Antibody Fv variants against a carboxymuconolactone decarboxylase-like protein

The target was a bacterial protein containing a carboxymuconolactone decarboxylase-like domain. The site was a largely helical surface near its N-terminus, where small and hydrophobic side chains lay among charged ones.

Target sequence: MDQDLFEKGLAQRKATLGAEYVEKNLAAADDFTRPFQETMTAWCWGFGWGDDVIDAKTRSMMNLAMIGALGKMTEWETHCRGAVTNGVSKEEIRAIIHVIGIYCGVPQALECFRVAKKVLAEADL

Starting Fv: VH: QVQLVQSGAEVKKPGSSVKVSCKASGGIARVDIISWVRQAPGQGLEYLGEVFLNTGNTNYNKKFKGRVTITADKSTSTAYMELSSLRSEDTAVYYCARTLYKSEISTFGLDYWGQGTMVTVSS VL: DVVMTQSPLSLPVTLGQPASISCRSSQSPPYKYLRNSLNWFQQRPGQSPRRLIYKVSNRDSGVPDRFSGSGSGTDFTLKISRVEAEDVGVYYCMQSDPFTYTFGQGTKLEIK

A model of the two together, with the target as the first chain:
């Protein structure tokens, strides 16, 4: 990874998830975790999100489905906020959670609804 | 071609607030940032915070957190900086500056600057 | 907090002679991919700042090649090989870290 890719990734990460969240994550890094934070910022956010073939809105919708399928609810909440920032509508979030329910089970969909309701209320939606 | 045009000079009383606008023209990338920097008369430059024009996400200098609110109107490509509870030491020229997204290189570094907005705080 | 220290703060120079401005950071950014995030700005009298140099040594478009930047770690230098009348103004270094920008105090360049 080089400085340009890392900086590109950092801009994409802050634009999507907000600088306060990103600062918390980077500030929590130590010698053990910093190499992963550097690699993830450059690769996930620079290489991945910096590519325009799939736009940011569509990437957010894909991420909600995949993270929802994995049951990683802390990350799902973060990316749900990012999805709202990227223009994913309340109705689209509902439809994505329905897909999670169909393929991953009703209990997982119920967890996603609980988190989505919180995120939407914060965004006054 | 990138241009940043700021709103006009303001004279304010202590305790009031001021809102300065910065309109960006030219192409706008998703990760383009408008930053705010001020300069008191005869003094150096001081960063206040920034906003992503496309997403509205912000970052603030901790020194000004709670007094500075920075917003973006994506439809007009305009950023706003509001400073509340004004004091005489807030008298300064307030600049907006733009950091551009480039596919080959990042340019974190305020590469384009507006003309500045003089804000005078006096009784 | 990062502190950027410039030297000298006042720099009288004869036209056509070289000029050199030092900038020292109190600490490098903790992320290795940001350690070259040092920029130089020029502010001519009555004008907005203009970026001259980014990432230590890269000139922005339209910046004359008499301007050059160098340095590493915490110590950086801006050089003007031959000062011209239009170079009068205040020069600032700035270190970018992921969440803030920190400016030096400025160096006022004057023709003597």

All structures and effects on binding described here were computed, and none was measured in a laboratory. Numbering runs sequentially along each chain. Binder residues are marked VH or VL, and unmarked residues belong to the target. Each mutant was built on and compared with the template, the best design so far.

Mutant 1. VH N57I, T58Y and S103Y came together. In CDR-H2, VH Asn57 had hydrogen-bonded to the backbone of Lys14 and Ala15, and VH Thr58 had grazed Ala19; in CDR-H3, VH Ser103 had grazed Lys8. The substitutions were expected to lower affinity greatly. No reliable binding mode emerged. Isoleucine cannot form asparagine's side-chain hydrogen bonds, which may have mattered, as may the bulk of the tyrosines.

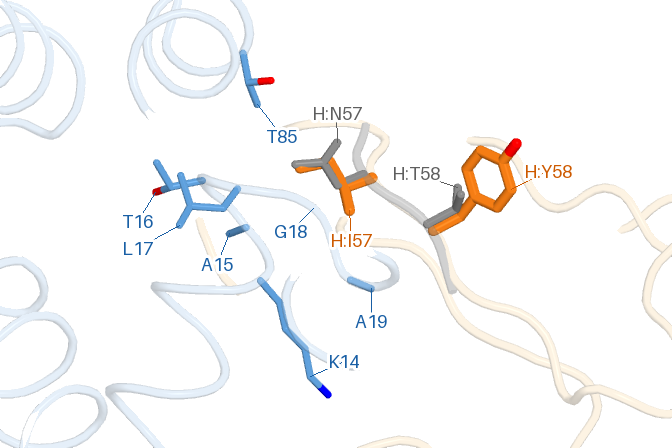
VH N57I and T58Y near Lys14, Ala15 and Ala19, with old side chains gray, new ones orange and target residues blue. In every panel, a dashed line is a polar contact in that particular model; the text follows the consensus of the predictions, so the two can differ.

Mutant 2. VH S103T and F108I accompanied VL Y31R. VH Ser103 had brushed Lys8, and VH Phe108 had rested on Glu7. VL Tyr31, in CDR-L1, had lain against Phe6, Leu26, Arg34 and Glu38, hydrogen-bonding to the Leu26 backbone. In the prediction, this mutant looked like a far worse binder than the template. Its placement was uncertain, but exchanging an aromatic ring for a positive charge beside Arg34 was a plausible cost.

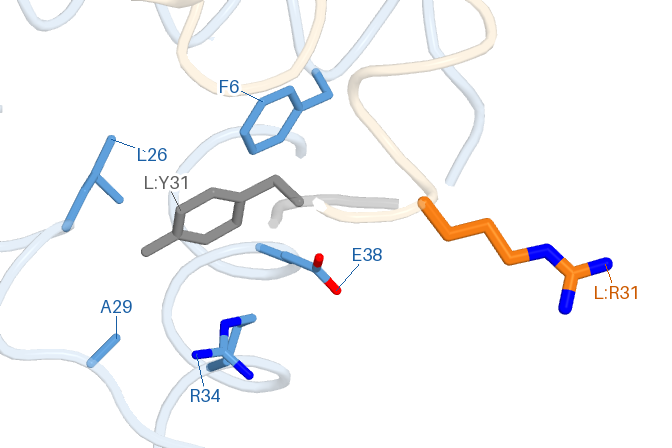
VL Y31R, overlaid on the template's pose, beside Phe6, Leu26, Arg34 and Glu38.

Mutant 3. VH N57R was paired with VL F99R. VH Asn57 had bonded to the target backbone beside Gly18, while VL Phe99, in CDR-L3, had nestled among Lys14, Val22, Glu23 and Leu26. The modelled Fv appeared to bind far less tightly. It could not be positioned with confidence. Long, charged arginines probably suited neither the close backbone approach nor the partly hydrophobic patch.

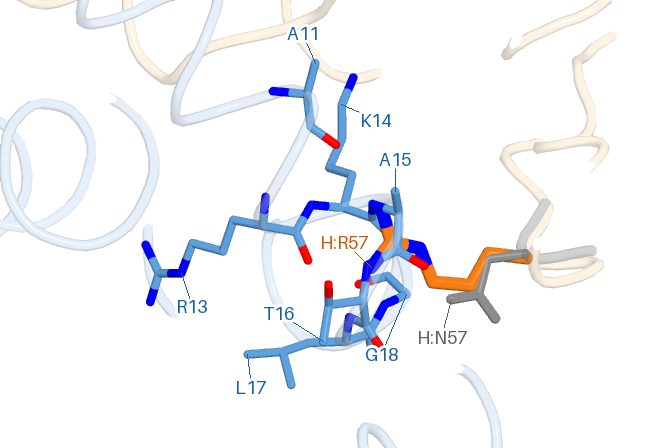
VH N57R, overlaid on the template's pose, near Lys14, Ala15 and Gly18.

Mutant 4. The substitutions were VH E50Q, VH Y101Q and VL F99Y. VH Glu50 had just reached Lys14, VH Tyr101 had leaned on and hydrogen-bonded to Lys8, and VL Phe99 had covered the patch around Val22. Set against the template, predicted binding was far inferior. With no dependable complex to inspect, possible causes included a lost negative charge near Lys14, a lost ring on Lys8 and a hydroxyl in hydrophobic surroundings.

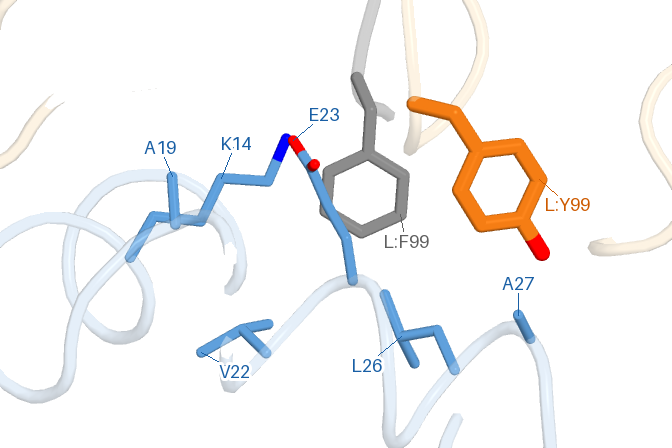
VL F99Y among Lys14, Val22, Glu23 and Leu26.

Mutant 5. VH T55M was combined with VH Y101E. VH Thr55 had hydrogen-bonded to the Ala15 backbone and touched Thr85, and VH Tyr101 had lain along Lys8. The Fv was expected to bind much less tightly. The new contacts were unresolved. Glutamate might have paired with Lys8, but any such benefit seemingly failed to offset losing the ring and the threonine hydroxyl.

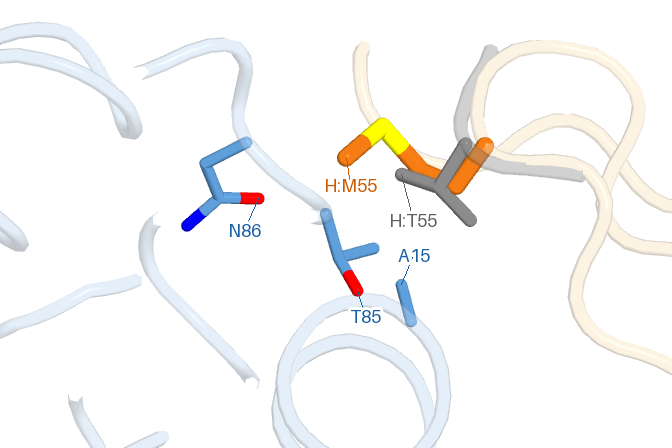
VH T55M beside Ala15, Thr85 and Asn86.

Mutant 6. VH N57R and VL F99R were joined by VL Y31F. The old residues had met, respectively, the backbone of Lys14 and Ala15, the Val22 patch, and the surface around Leu26 and Arg34. Predicted engagement with the target faded sharply. No convincing pose was found. Because the arginines had already fared badly in mutant 3, this said little about VL Y31F.

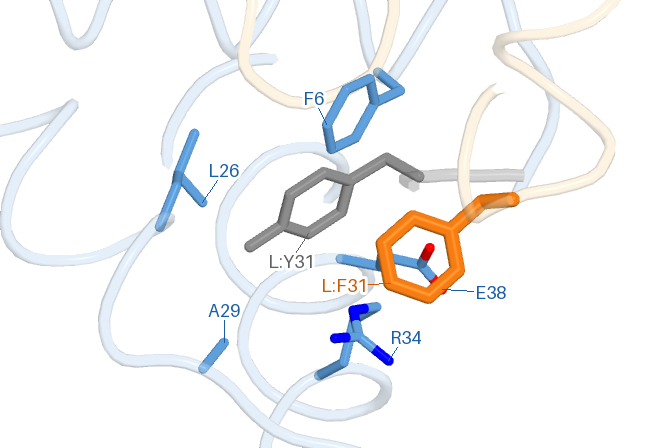
VL Y31F, overlaid on the template's pose, near Phe6, Leu26 and Arg34.

Mutant 7. VH K102S, E104K and F108G all lay in CDR-H3. VH Lys102 and VH Glu104 had made no persistent target contact, whereas VH Phe108 had rested on Glu7. The substitutions were expected to raise affinity, and this mutant became the template. The backbone of VH Ser102 now hydrogen-bonded to Lys8, VH Lys104 found no steady partner, and VH Gly108 only skimmed Glu7. VL Pro98 gained contact with Leu26, while VL Leu34 left Glu7. The loop may have settled better against Lys8, although no single substitution could be credited.

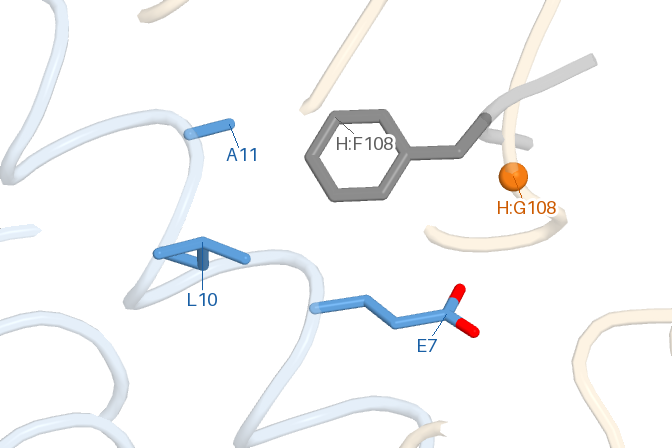
VH F108G near Glu7, Leu10 and Ala11.

Mutant 8. VH F52L came with VL Y31F and F99Y. VH Phe52 had covered Ala11, Lys14 and Ala15, while VL Tyr31 and VL Phe99 had both touched Leu26. The computed mutant looked like a much worse binder than the template. Its orientation was unsettled. Although conservative, the substitutions may have disturbed a fit that depended on ring shape and hydroxyl placement.

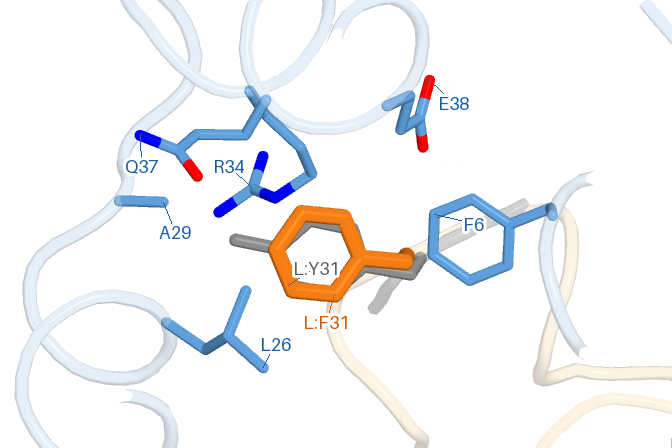
VL Y31F beside Phe6, Leu26, Arg34 and Glu38.

Mutant 9. VH R30I accompanied VL N36T and K55S. In this template, VH Arg30 of CDR-H1 had formed a salt bridge with Asp52 and hydrogen bonds to the backbone of Trp49, Asp51 and Ile54. The VL Asn36 backbone had bonded to Gln3, and VL Lys55 of CDR-L2 had formed salt bridges with Asp4 and Glu7. Against the template, modelled binding was far inferior. No trustworthy complex resulted. Removing positive charges from both acidic patches was a likely cause.

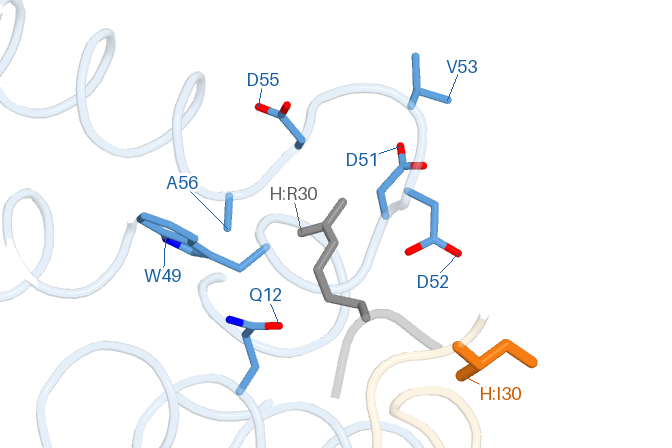
VH R30I, overlaid on the template's pose, near Trp49, Asp51 and Asp52.

Mutant 10. VH G108F was paired with VL K32H. VH Gly108 had scarcely reached Glu7, and VL Lys32 had lain against Glu38, also bonding to it through its own backbone. The Fv was expected to bind more tightly, and both substitutions entered the template. The restored VH Phe108 pressed against Asp4 and Glu7, while VL His32 kept only the backbone bond. VH Ser103 gained packing with Asp52 and VL Leu34 with Glu7. In exchange, VH Asn57 lost its bond to Lys14, VH Tyr101 left Glu7 and VL Tyr31 left Phe6. The ring may have helped by filling space, but its effect was not separated from the histidine's.

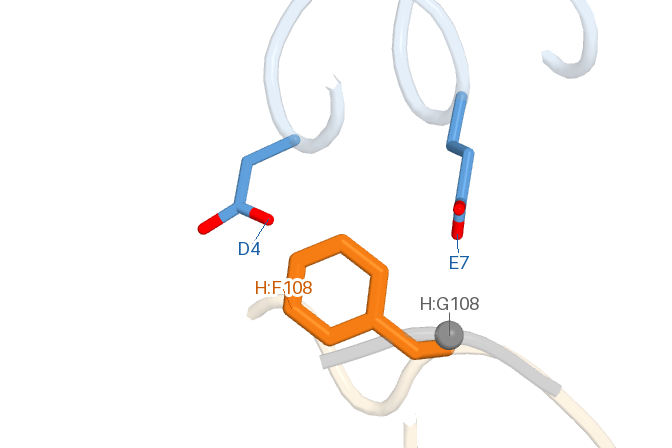
VH G108F beside Asp4 and Glu7.

Mutant 11. VL Y31F and H32K altered neighbours in CDR-L1. VL Tyr31 had hydrogen-bonded to the Leu26 backbone, and the VL His32 backbone to Glu38. Engagement with the target was predicted to fade. VL Phe31 retained the packing and reached Phe6 but lacked the Leu26 bond, while VL Lys32 kept the Glu38 bond. VH Asn57 and VL Ser37 gained hydrogen bonds, whereas VH Ser103 and VL Phe99 lost some packing. The missing hydroxyl, the returning lysine or both could have been responsible.

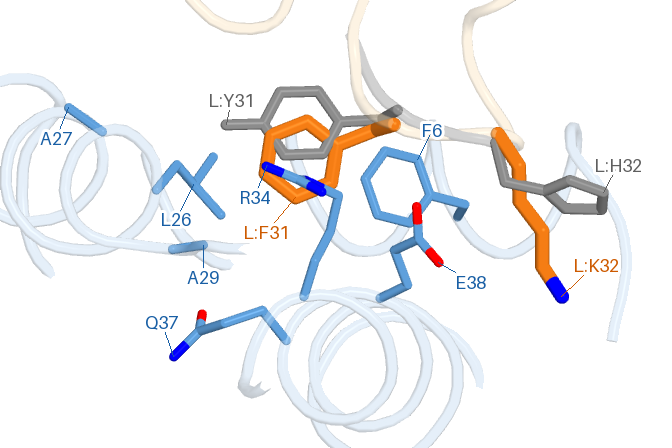
VL Y31F and H32K near Phe6, Leu26, Arg34 and Glu38.

Mutant 12. The substitutions were VH N59M and S103G. VH Asn59 had touched Ala19, and VH Ser103 had hydrogen-bonded to Asp52 through both side chain and backbone. The pair was expected to lower affinity greatly. VH Met59 added contact with Lys14, but VH Gly103 bonded to Lys8 instead of Asp52. VH Arg30 also lost its Asp52 salt bridge and its bonds to Trp49 and Asp51, suggesting that the serine had supported a wider network on this target loop.

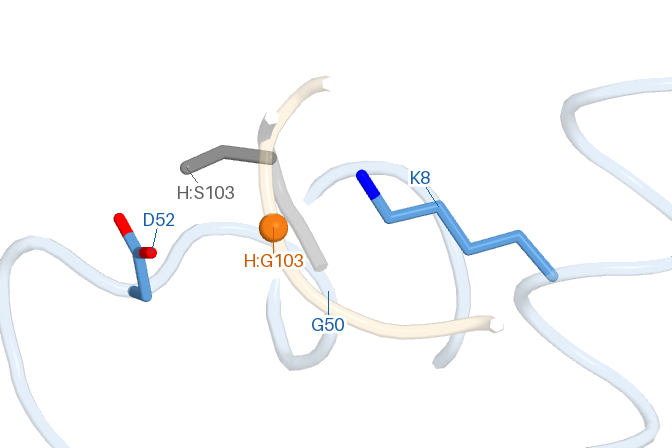
VH S103G near Lys8, Gly50 and Asp52.

Mutant 13. VH I105K was combined with VL H32K. VH Ile105 had made no lasting target contact in this template, and the VL His32 backbone had bonded to Glu38. The modelled mutant looked like a far worse binder. VH Lys105 found no stable partner, VL Lys32 added packing against Glu38, and VL Tyr33 and VL Ser37 gained contacts near the target's N-terminus. VL Lys55 lost its salt bridge to Glu7, but the contacts did not readily explain so large a drop.

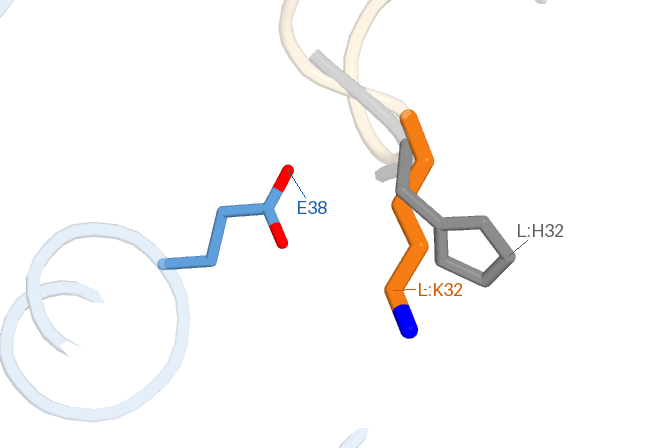
VL H32K beside Glu38.

Mutant 14. VH Y101F came with VL K55I. VH Tyr101 had lain against Lys8 and Ala11, and VL Lys55 had paired with Asp4 and Glu7. Compared with the template, predicted binding was far inferior. The Fv took up no clear position. As in mutant 9, depriving these carboxylates of their lysine was a likely cost, though the tyrosine hydroxyl may also have mattered.

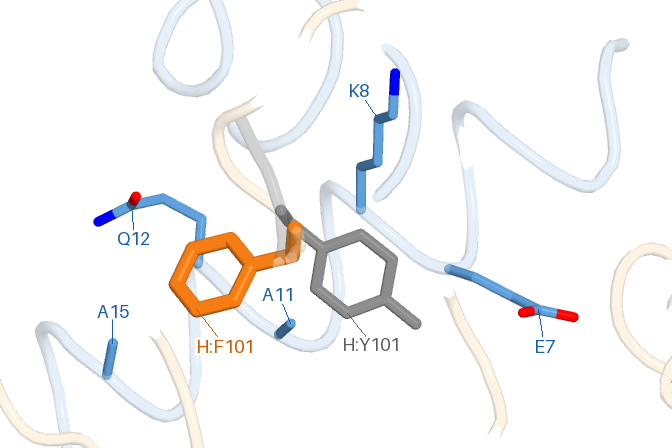
VH Y101F near Glu7, Lys8 and Ala11.

Mutant 15. VH F52Y and F108G accompanied VL P98Y. VH Phe52 had covered Ala11, Lys14 and Ala15, and VH Phe108 had met Asp4 and Glu7. VL Pro98 had touched Leu10, its backbone bonding to Lys14. The Fv was expected to bind much less tightly. Its contacts could not be assigned reliably. Since VH F108G had been part of an improvement in mutant 7, crowding by the new tyrosines or a reshaped CDR-L3 seemed the likelier cause.

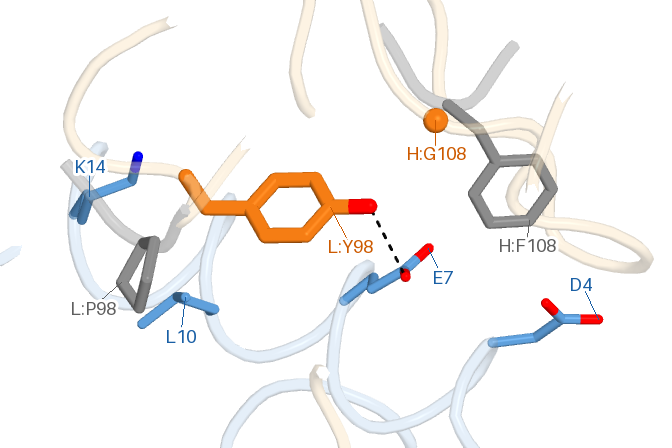
VL P98Y and VH F108G near Asp4, Glu7, Leu10 and Lys14.

The best design overall was mutant 10, which differed from the start by VH K102S, VH E104K and VL K32H. It was predicted to bind far better than the starting Fv, and its interface was modelled with moderate confidence.

Final Fv: VH: QVQLVQSGAEVKKPGSSVKVSCKASGGIARVDIISWVRQAPGQGLEYLGEVFLNTGNTNYNKKFKGRVTITADKSTSTAYMELSSLRSEDTAVYYCARTLYSSKISTFGLDYWGQGTMVTVSS VL: DVVMTQSPLSLPVTLGQPASISCRSSQSPPYHYLRNSLNWFQQRPGQSPRRLIYKVSNRDSGVPDRFSGSGSGTDFTLKISRVEAEDVGVYYCMQSDPFTYTFGQGTKLEIK

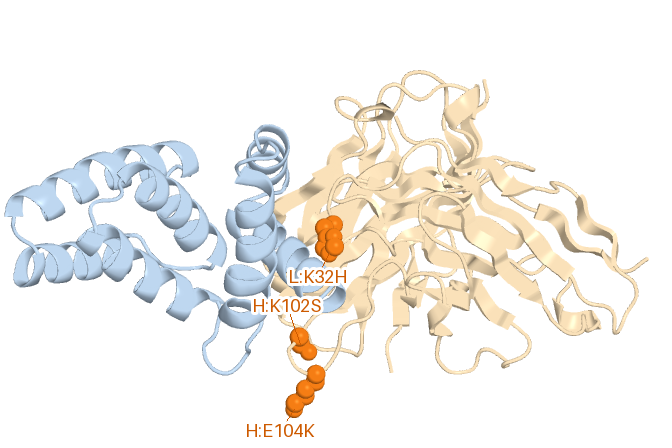
The final complex, with the target pale blue, the binder pale orange and side chains that differ from the start as orange spheres.

Because substitutions always came in groups, the preferences at single positions remained inferences. The predictions favored aromatic rings against the target's helices: VH Phe52 over Ala11 and Ala15, VH Tyr101 along Lys8, VL Phe99 by Val22, and VL Tyr31 with its hydroxyl at the Leu26 backbone. Support for VH Phe108 was more mixed. They favored positive charges facing the acidic patches, with VH Arg30 at Asp52 and VL Lys55 at Asp4 and Glu7. Small polar residues suited the hydrogen-bonding positions, namely VH Thr55 and VH Asn57 at Ala15, VH Ser102 at Lys8 and VH Ser103 at Asp52, while VL His32 and VL Pro98 supplied backbone bonds to Glu38 and Lys14. The predictions disfavored designs that replaced interface rings with charged side chains, removed the salt bridges, enlarged the small polar residues or stripped away hydrogen-bonding hydroxyls.